A tryptophan sits on a short helix at the edge of the binding site of our target, a eukaryotic peptidyl-prolyl cis-trans isomerase. Beside it lie a hydrophobic pocket and several polar loops.

Target sequence: MSGIPPDTWQPPTVALETTMGTVVVELYWKHAPRTCKNFAELARRGYYNNTKFHRIIKDFMVQGGDPTGTGRGGASIYGKQFEDELNPELKFTGAGILAMANAGPDTNGSQFFLTLGPTQWLDGKHSIFGRVYQGMGVLNRIGMVETNGQDRPADDIKIVRATVPN

The starting design, an 82-residue minibinder: MSKRERADAIQKELTQKFLKLMRKYPDIPGMSLSPGEEFHEINVEDIELPDDAPEEQKERVKEAKKLLKKLKKAIKKVKKAE

Predicted structure:
């Protein structure tokens, strides 16, 4: 399908300008090239603009990337869903790991999460494709916001704009 | 504190206890908290240990099962309060 960038297009970072500050993530193109391409191209298209971090669990992770804001939406550049890119070298060892949210094996769309601490039970179950490069303090503050019992922020926390470098 | 606020607080407290348990004992099979999936579908009752597992590990699985049952009940209560 048209609109898939060439394999030579590999921006090293994506800047997530949020309502609480900017978080810059570094992408692991060698380990997860299809996942990185999806995320970077969705960012370039403005797909993540004005989307919420709709699920925040203290000391665990911050989840977003759903244009509907419901937790049930989003699609990849390849179609609705695409296969996992699991690499045994990459493990959920600490905070600031960028990975795809899913609904089971090979169900990646557009939703992603950033860890707030170790989450080793996720090893081999979610495609890790990057890490926080700058703005870990911003991410930590996002992770401390008040949420309801379904882990939704009391006040919306949004990606104002997601950008790739020129 | 409203009835909804109390249900939310209990659910969040139990979630934090469950996270602690998963970090302390990451090798307990069947225990999971996954981004993109609902908590209430976790089924700890299927956790099986080898017959020769240490008694201490058997107690940890028992504790995990108790906590998960409380968490599932709390999640249901939060959903009904919506």
């Amino acid at each position: 399908m048209s609109g898939i960038p060439p394999d030579t297009w590999q921006p090293p970072t994506v800047a997530l300008e949020t309502t609480m500050g900017t978080v810059v993530v570094e992408l692991y193109w060698k380990h997860a090239p299809r996942t990185c391409k999806n995320f970077a191209e969705l960012a370039r298209r403005g797909y993540y603009n004005n989307t919420k971090f709709h699920r925040i669990i203290k000391d665990f992770m911050v989840q977003g990337g759903d244009p509907t804001g419901t937790g049930r939406g989003g699609a990849s550049i390849y179609g609705k869903q695409f296969e996992d890119e699991l690499n045994p070298e990459l493990k959920f060892t600490g905070a600031g790991i960028l990975a795809m949210a899913n609904a089971g094996p090979d169900t990646n769309g557009s939703q992603f999460f950033l860890t707030l601490g170790p989450t080793q039970w996720l090893d081999g179950k979610h495609s890790i494709f990057g890490r926080v490069y700058q703005g870990m303090g911003v991410l930590n503050r996002i992770g401390m916001v008040e949420t309801n019992g379904q882990d939704r922020p009391a006040d919306d926390i949004k990606i104002v704009r997601a950008t790739v470098p020129n | 504190m409203s009835k909804r606020e109390r249900a939310d607080a209990i659910q969040k407290e139990l979630t934090q206890k469950f996270l602690k348990l998963m970090r302390k004992y990451p090798d307990i099979p069947g225990m999971s908290l996954s981004p993109g999936e609902e908590f209430h579908e976790i089924n700890v009752e299927d956790i099986e240990l080898p017959d020769d597992a240490p008694e201490e590990q058997k107690e940890r699985v028992k504790e995990a099962k108790k906590l998960l049952k409380k968490l599932k009940k709390a999640i249901k209560k939060v959903k009904k309060a919506e």

Every structure and binding effect here is computed, and none is measured. The starting design lays its first helix across the target's Trp121 and Phe60 and puts its own Pro35 into the pocket. Each mutant carries substitutions in the binder and is compared with the baseline, the best design so far.

## Position 33

Would Leu33Gln tighten or loosen the predicted grip on the target? Neither, likely. The strand residue Leu33 rests against the target's Phe60 and makes a backbone hydrogen bond to Trp121, whereas glutamine only grazes them. New polar contacts elsewhere, including a salt bridge from binder Lys12 to target Asp151, may compensate. The baseline stays.

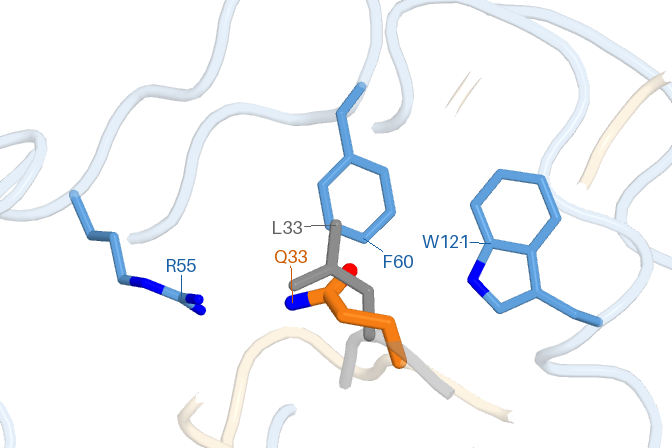
Leu33Gln near Arg55, Phe60 and Trp121, with the old side chain gray, the new one orange and target residues blue. Only one of the repeated predictions is pictured each time, with dashes for its possible hydrogen bonds; the text follows the consensus of the predictions, so the two can differ.

## Position 37

What is the binding consequence of Glu37Phe? Enhanced binding, by prediction. In the binder's loop, glutamate touches the target's Ala103 and makes a backbone hydrogen bond to Arg55. Phenylalanine gives up that bond but lies against Asn102, Ala103 and Gln111. This uncharged patch probably suits a broad ring better than a carboxylate. The mutant becomes the baseline.

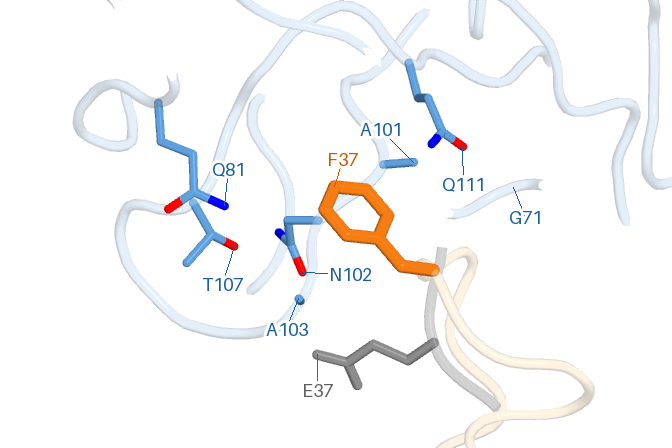
Glu37Phe by the target's Asn102, Ala103 and Gln111, with the old binder overlaid on the new pose.

## Position 36

Does Gly36Ser raise predicted binding? It doesn't; it lowers it. Both loop residues make a backbone hydrogen bond to the target's Gln63. Binder His40 loses its bond to target Asp151, but other contacts appear, so the cause is unclear. We keep glycine.

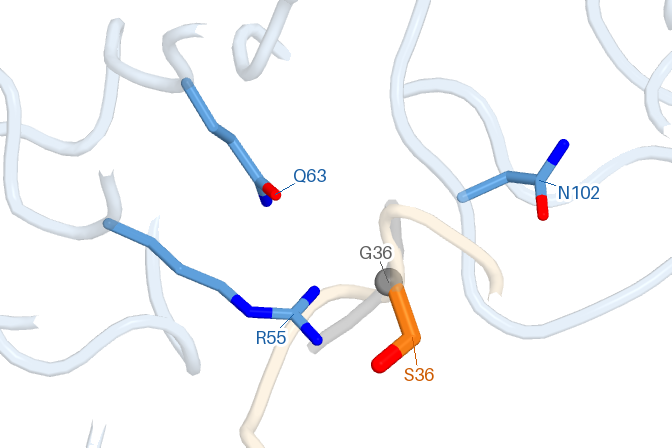
Gly36Ser near the target's Arg55, Gln63 and Asn102.

## Positions 36 and 64

Any binding penalty from Gly36Ser together with Ala64Leu? None; the model gives a bonus. Serine again keeps the bond to the target's Gln63, and position 64, in the binder's second helix, has no steady target contact before or after. Since serine alone does worse, leucine appears to make the difference, perhaps by steadying the binder's fold. Both enter the baseline.

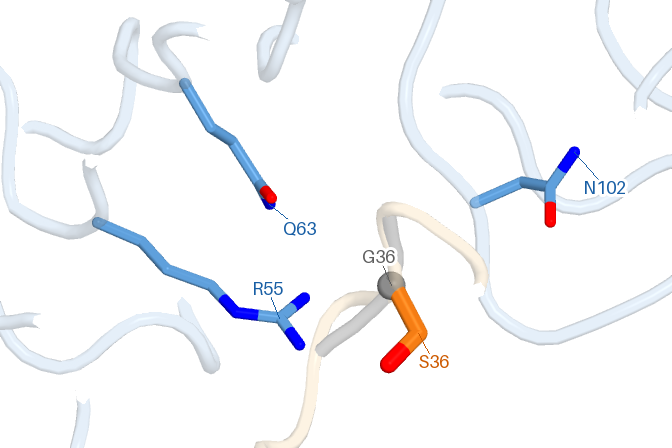
Gly36Ser in the double mutant, near the target's Arg55, Gln63 and Asn102.

## Positions 35 and 37

Does Pro35Tyr with Phe37Glu weaken or strengthen the predicted association? It weakens it. Proline nestles among the target's Phe60, Met61, Phe113, Leu122 and His126; tyrosine abandons them for Arg55, and the pose shifts. Glutamate trades the ring's packing for a hydrogen bond to target Gln111. Either loss could be responsible, and neither substitution is kept.

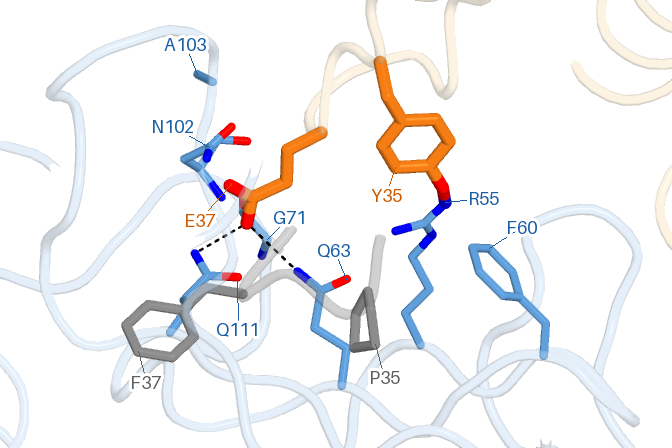
Pro35Tyr and Phe37Glu near the target's Arg55, Phe60 and Gln111, with the old binder overlaid on the new pose.

## Positions 12 and 47

Would Lys12Ser with Ile47Val tighten or loosen the grip? Tighten it, the model says. On the first helix, lysine reaches the target's Thr147 and Asn148, while the shorter serine hydrogen-bonds to Asp151. Binder Thr15 also gains contact with target Ile57, so the helix may sit better. Loop position 47 has no steady target contact either way, yet we cannot divide the credit. Both are carried forward.

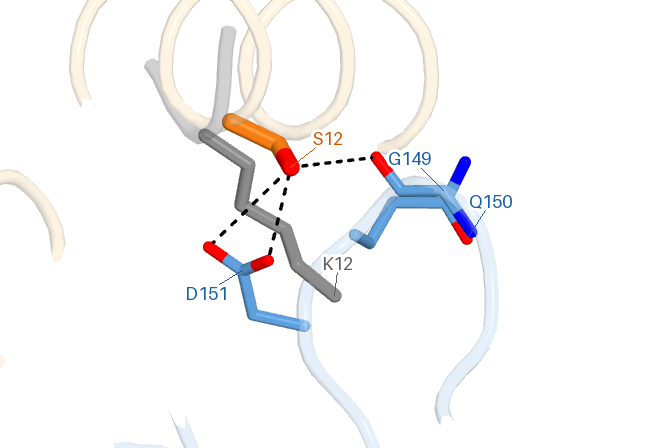
Lys12Ser by the target's Gly149, Gln150 and Asp151, with the old binder overlaid on the new pose.

## Positions 9 and 37

How does binding fare with Ala9Arg and Phe37Asp? Predicted binding is greatly reduced. Helix position 9 only brushes the target's Gly149 and Gln150 in either form. Aspartate makes a backbone bond to target Asn102 but loses the ring's packing against Ala101, Asn102, Ala103 and Gln111, the likelier cause. The baseline stands.

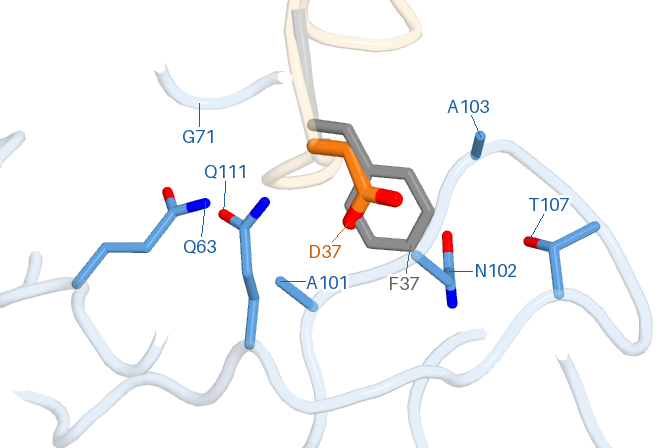
Phe37Asp near the target's Ala101, Asn102, Ala103 and Gln111.

## Positions 12 and 26

Does Ser12Lys with Pro26His raise predicted binding? It doesn't; it lowers it sharply. Lysine returns to the target's Thr147 and Asn148, giving up serine's bond to Asp151. Histidine loses proline's backbone bond to target Gln120 and may loosen the loop after the first helix. The two effects are inseparable here, and both substitutions are dropped.

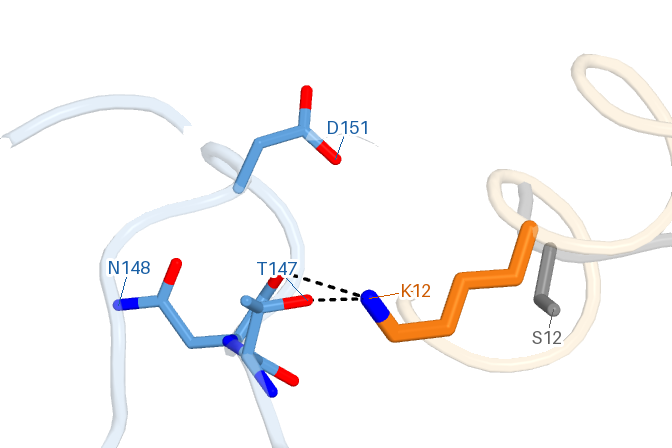
Ser12Lys near the target's Thr147, Asn148 and Asp151, with the old binder overlaid on the new pose.

## Position 19

Any binding penalty from Leu19Phe? Yes, a large predicted one. From the first helix, leucine meets the target's Phe60 and Trp121, and phenylalanine adds Ile57. But binder Phe18, Pro26 and Ser34 lose their contacts with target Trp121, Gln120 and His126, respectively. The bulkier ring probably nudges its neighbours out of place, so leucine stays.

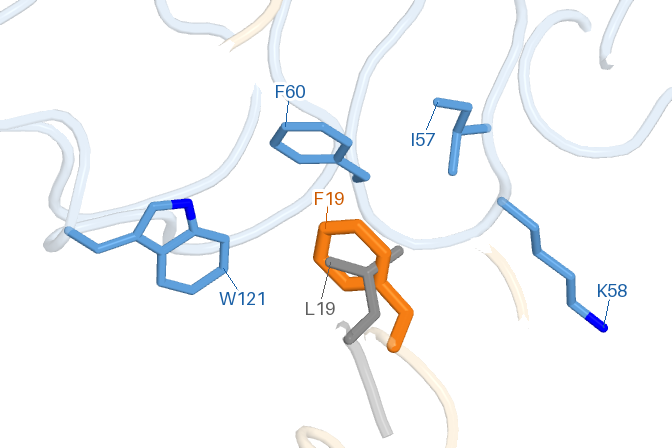
Leu19Phe among the target's Ile57, Phe60 and Trp121.

## Position 37 again

Does Phe37Asp alone weaken or strengthen the association? It weakens it greatly in the model. Packing against the target's Ala101, Asn102, Ala103 and Gln111 gives way to a backbone bond to Arg55. This substitution is thus damaging without Ala9Arg, presumably because a short, charged side chain cannot cover the patch. Phenylalanine remains.

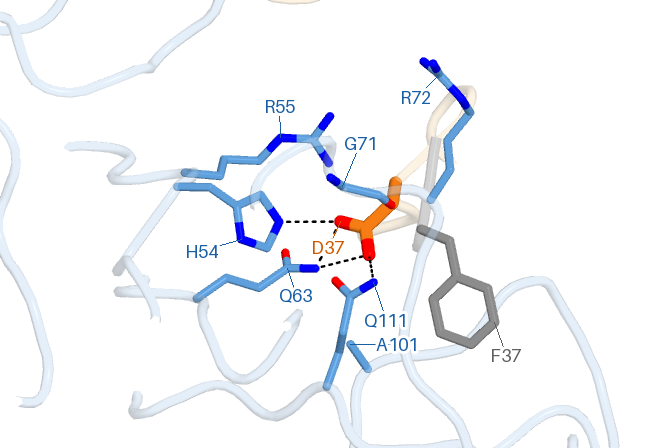
Phe37Asp near the target's Arg55, Ala101 and Gln111.

## Position 39

Would Phe39Leu tighten or loosen the predicted grip? Loosen it, by a lot. Both loop residues merely skim the target's Arg55, so direct contacts explain little. Binder Ser36 loses its bond to the backbone of target Asn102, hinting that the ring helps shape the loop. We keep the baseline.

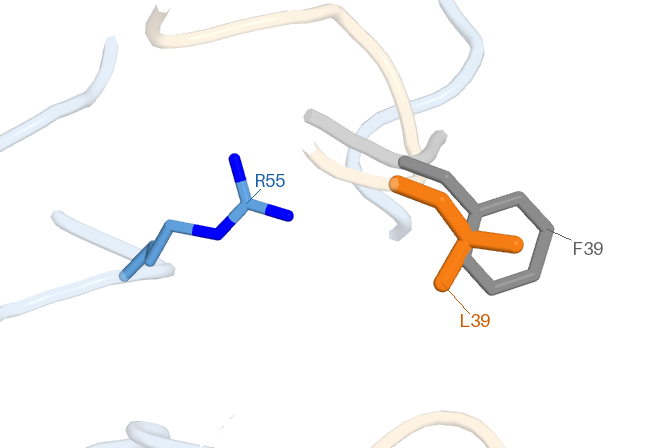
Phe39Leu beside the target's Arg55.

## Positions 26 and 34

What follows for binding from Pro26Arg with Ser34Asp? A steep predicted reduction. Arginine touches the target's Gln120 but lacks proline's backbone bond to it. On the strand, serine hydrogen-bonds to target His126, whereas aspartate sits against Leu122, a poor neighbour for a charge. Either could be to blame, and neither is adopted.

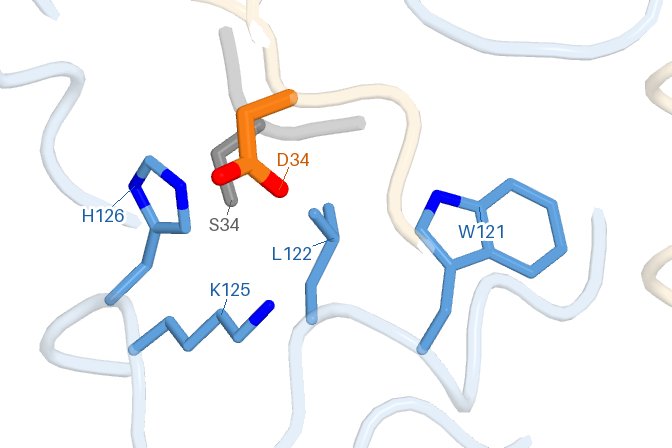
Ser34Asp near the target's Trp121, Leu122 and His126.

## Positions 32 and 36

Does Ser32Thr with Ser36Leu raise predicted binding? It doesn't; binding falls far, and the model cannot place the binder reliably. In the baseline, Ser32 touches the target's Lys125, and Ser36 hydrogen-bonds to Arg55, Gln63 and Asn102. Leucine may crowd that polar spot, but this remains a guess. The baseline holds.

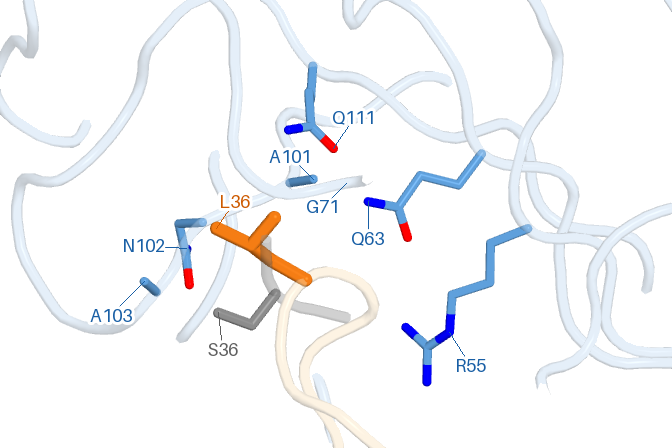
Ser36Leu near the target's Arg55, Gln63 and Asn102.

## Positions 35 and 37 again

Any binding penalty from Pro35Phe with Phe37Thr? Yes, a heavy one is predicted. Phenylalanine reaches most of proline's pocket partners, plus the target's Arg55, Gln63 and Ala101, but loses Leu122 and the backbone bond to Asn102. Threonine picks up that bond while losing target Ala103. Poorer pocket fit or the missing ring at 37 could explain the result. Both are discarded.

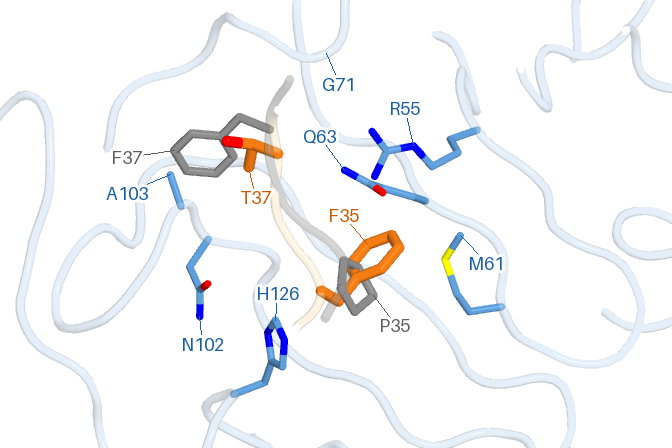
Pro35Phe and Phe37Thr near the target's Met61, Asn102, Ala103 and His126.

## Positions 9 and 36

Does Ala9Arg with Ser36Gln weaken or strengthen the predicted association? It weakens it severely. Arginine finds no steady partner. Glutamine keeps the backbone bond to the target's Arg55 and leans on Asn102 and Ala103, but loses serine's bonds to Gln63 and Asn102. It may be too long, although its effect is not isolated. The baseline is unchanged.

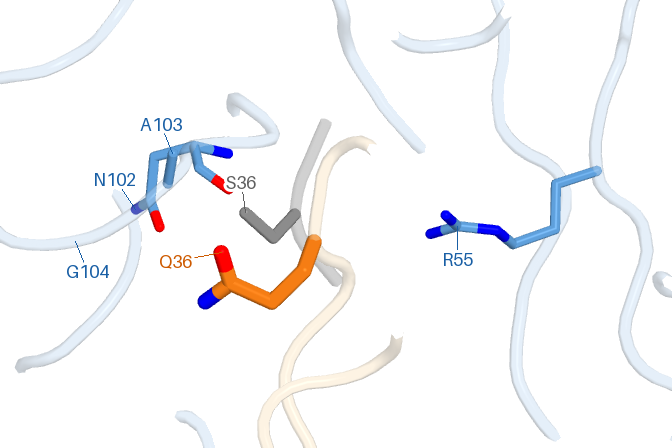
Ser36Gln by the target's Arg55, Asn102 and Ala103.

## Position 11

Would Gln11Asn tighten or loosen the grip? Loosen it greatly, by prediction. Both residues scarcely reach the target's Arg55, so contacts offer no explanation. Asparagine is less favorable in helices and may unsettle the binder's first one. Glutamine stays.

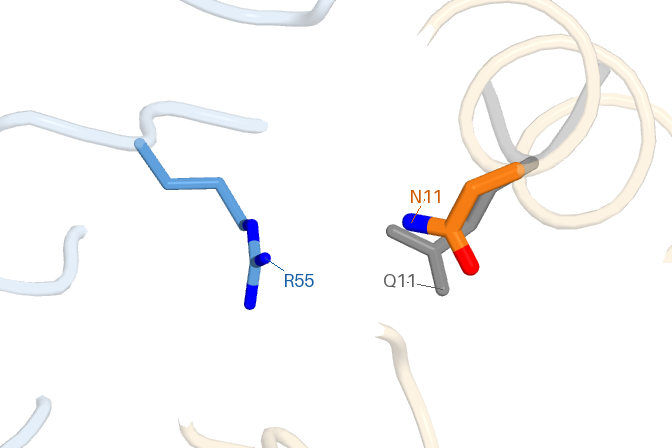
Gln11Asn near the target's Arg55.

## Positions 36 and 37

What do Ser36Gly and Phe37Gln mean for binding? Much reduced predicted binding, with no dependable pose. The pair removes the hydroxyl and the ring that both meet the target's Asn102 in the baseline. Glycine serves in earlier baselines, so suspicion falls on losing the ring, though we cannot confirm it. Neither is kept.

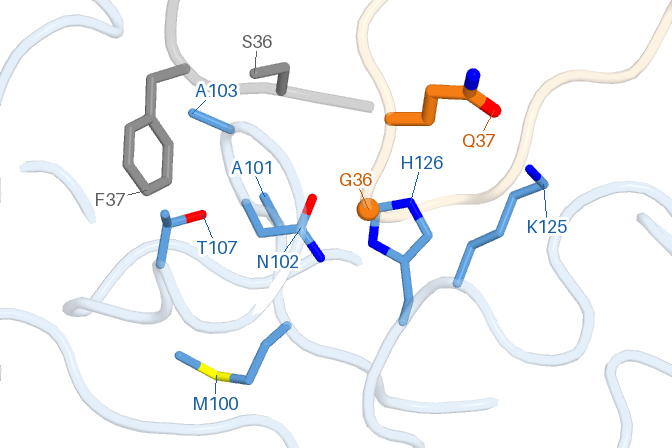
Ser36Gly and Phe37Gln near the target's Ala101, Asn102 and Ala103, with the mutant overlaid on the earlier pose.

## What the target wants

The best design carries Lys12Ser, Gly36Ser, Glu37Phe, Ile47Val and Ala64Leu. It is predicted to bind far better than the start, with a confidently modelled interface.

Final sequence: MSKRERADAIQSELTQKFLKLMRKYPDIPGMSLSPSFEFHEINVEDVELPDDAPEEQKERVKELKKLLKKLKKAIKKVKKAE

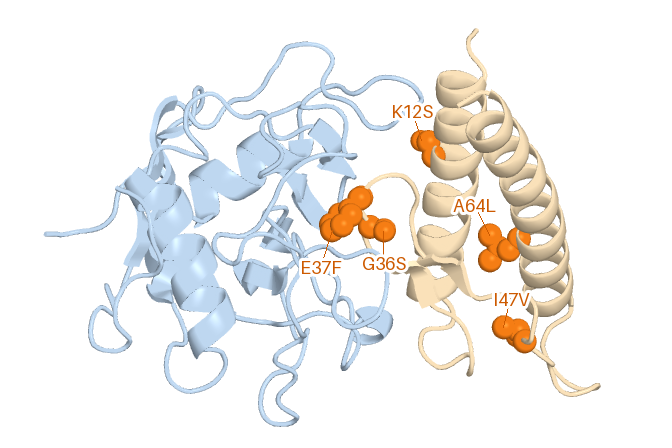
The final complex, with the target pale blue, the binder pale orange and side chains that differ from the start as orange spheres.

The predictions favor a binder whose loop holds proline at 35 in the target's hydrophobic pocket and phenylalanine at 37 against Ala101, Asn102, Ala103 and Gln111. Between them they favor a small residue, with serine helping only in company with Leu64. On the first helix, leucine at 19 suits the target's Phe60 and Trp121, and serine at 12, introduced with Val47, reaches Asp151. Binder Pro26 and Ser34 hold the target's Gln120 and His126, though their replacements are tested only in pairs.

The predictions disfavor an acid at binder position 37, a ring at 19 and, less certainly, bulk at 35 or 36. They also favor keeping the binder's Gln11 and Phe39, where even conservative substitutions are costly despite little contact with the target.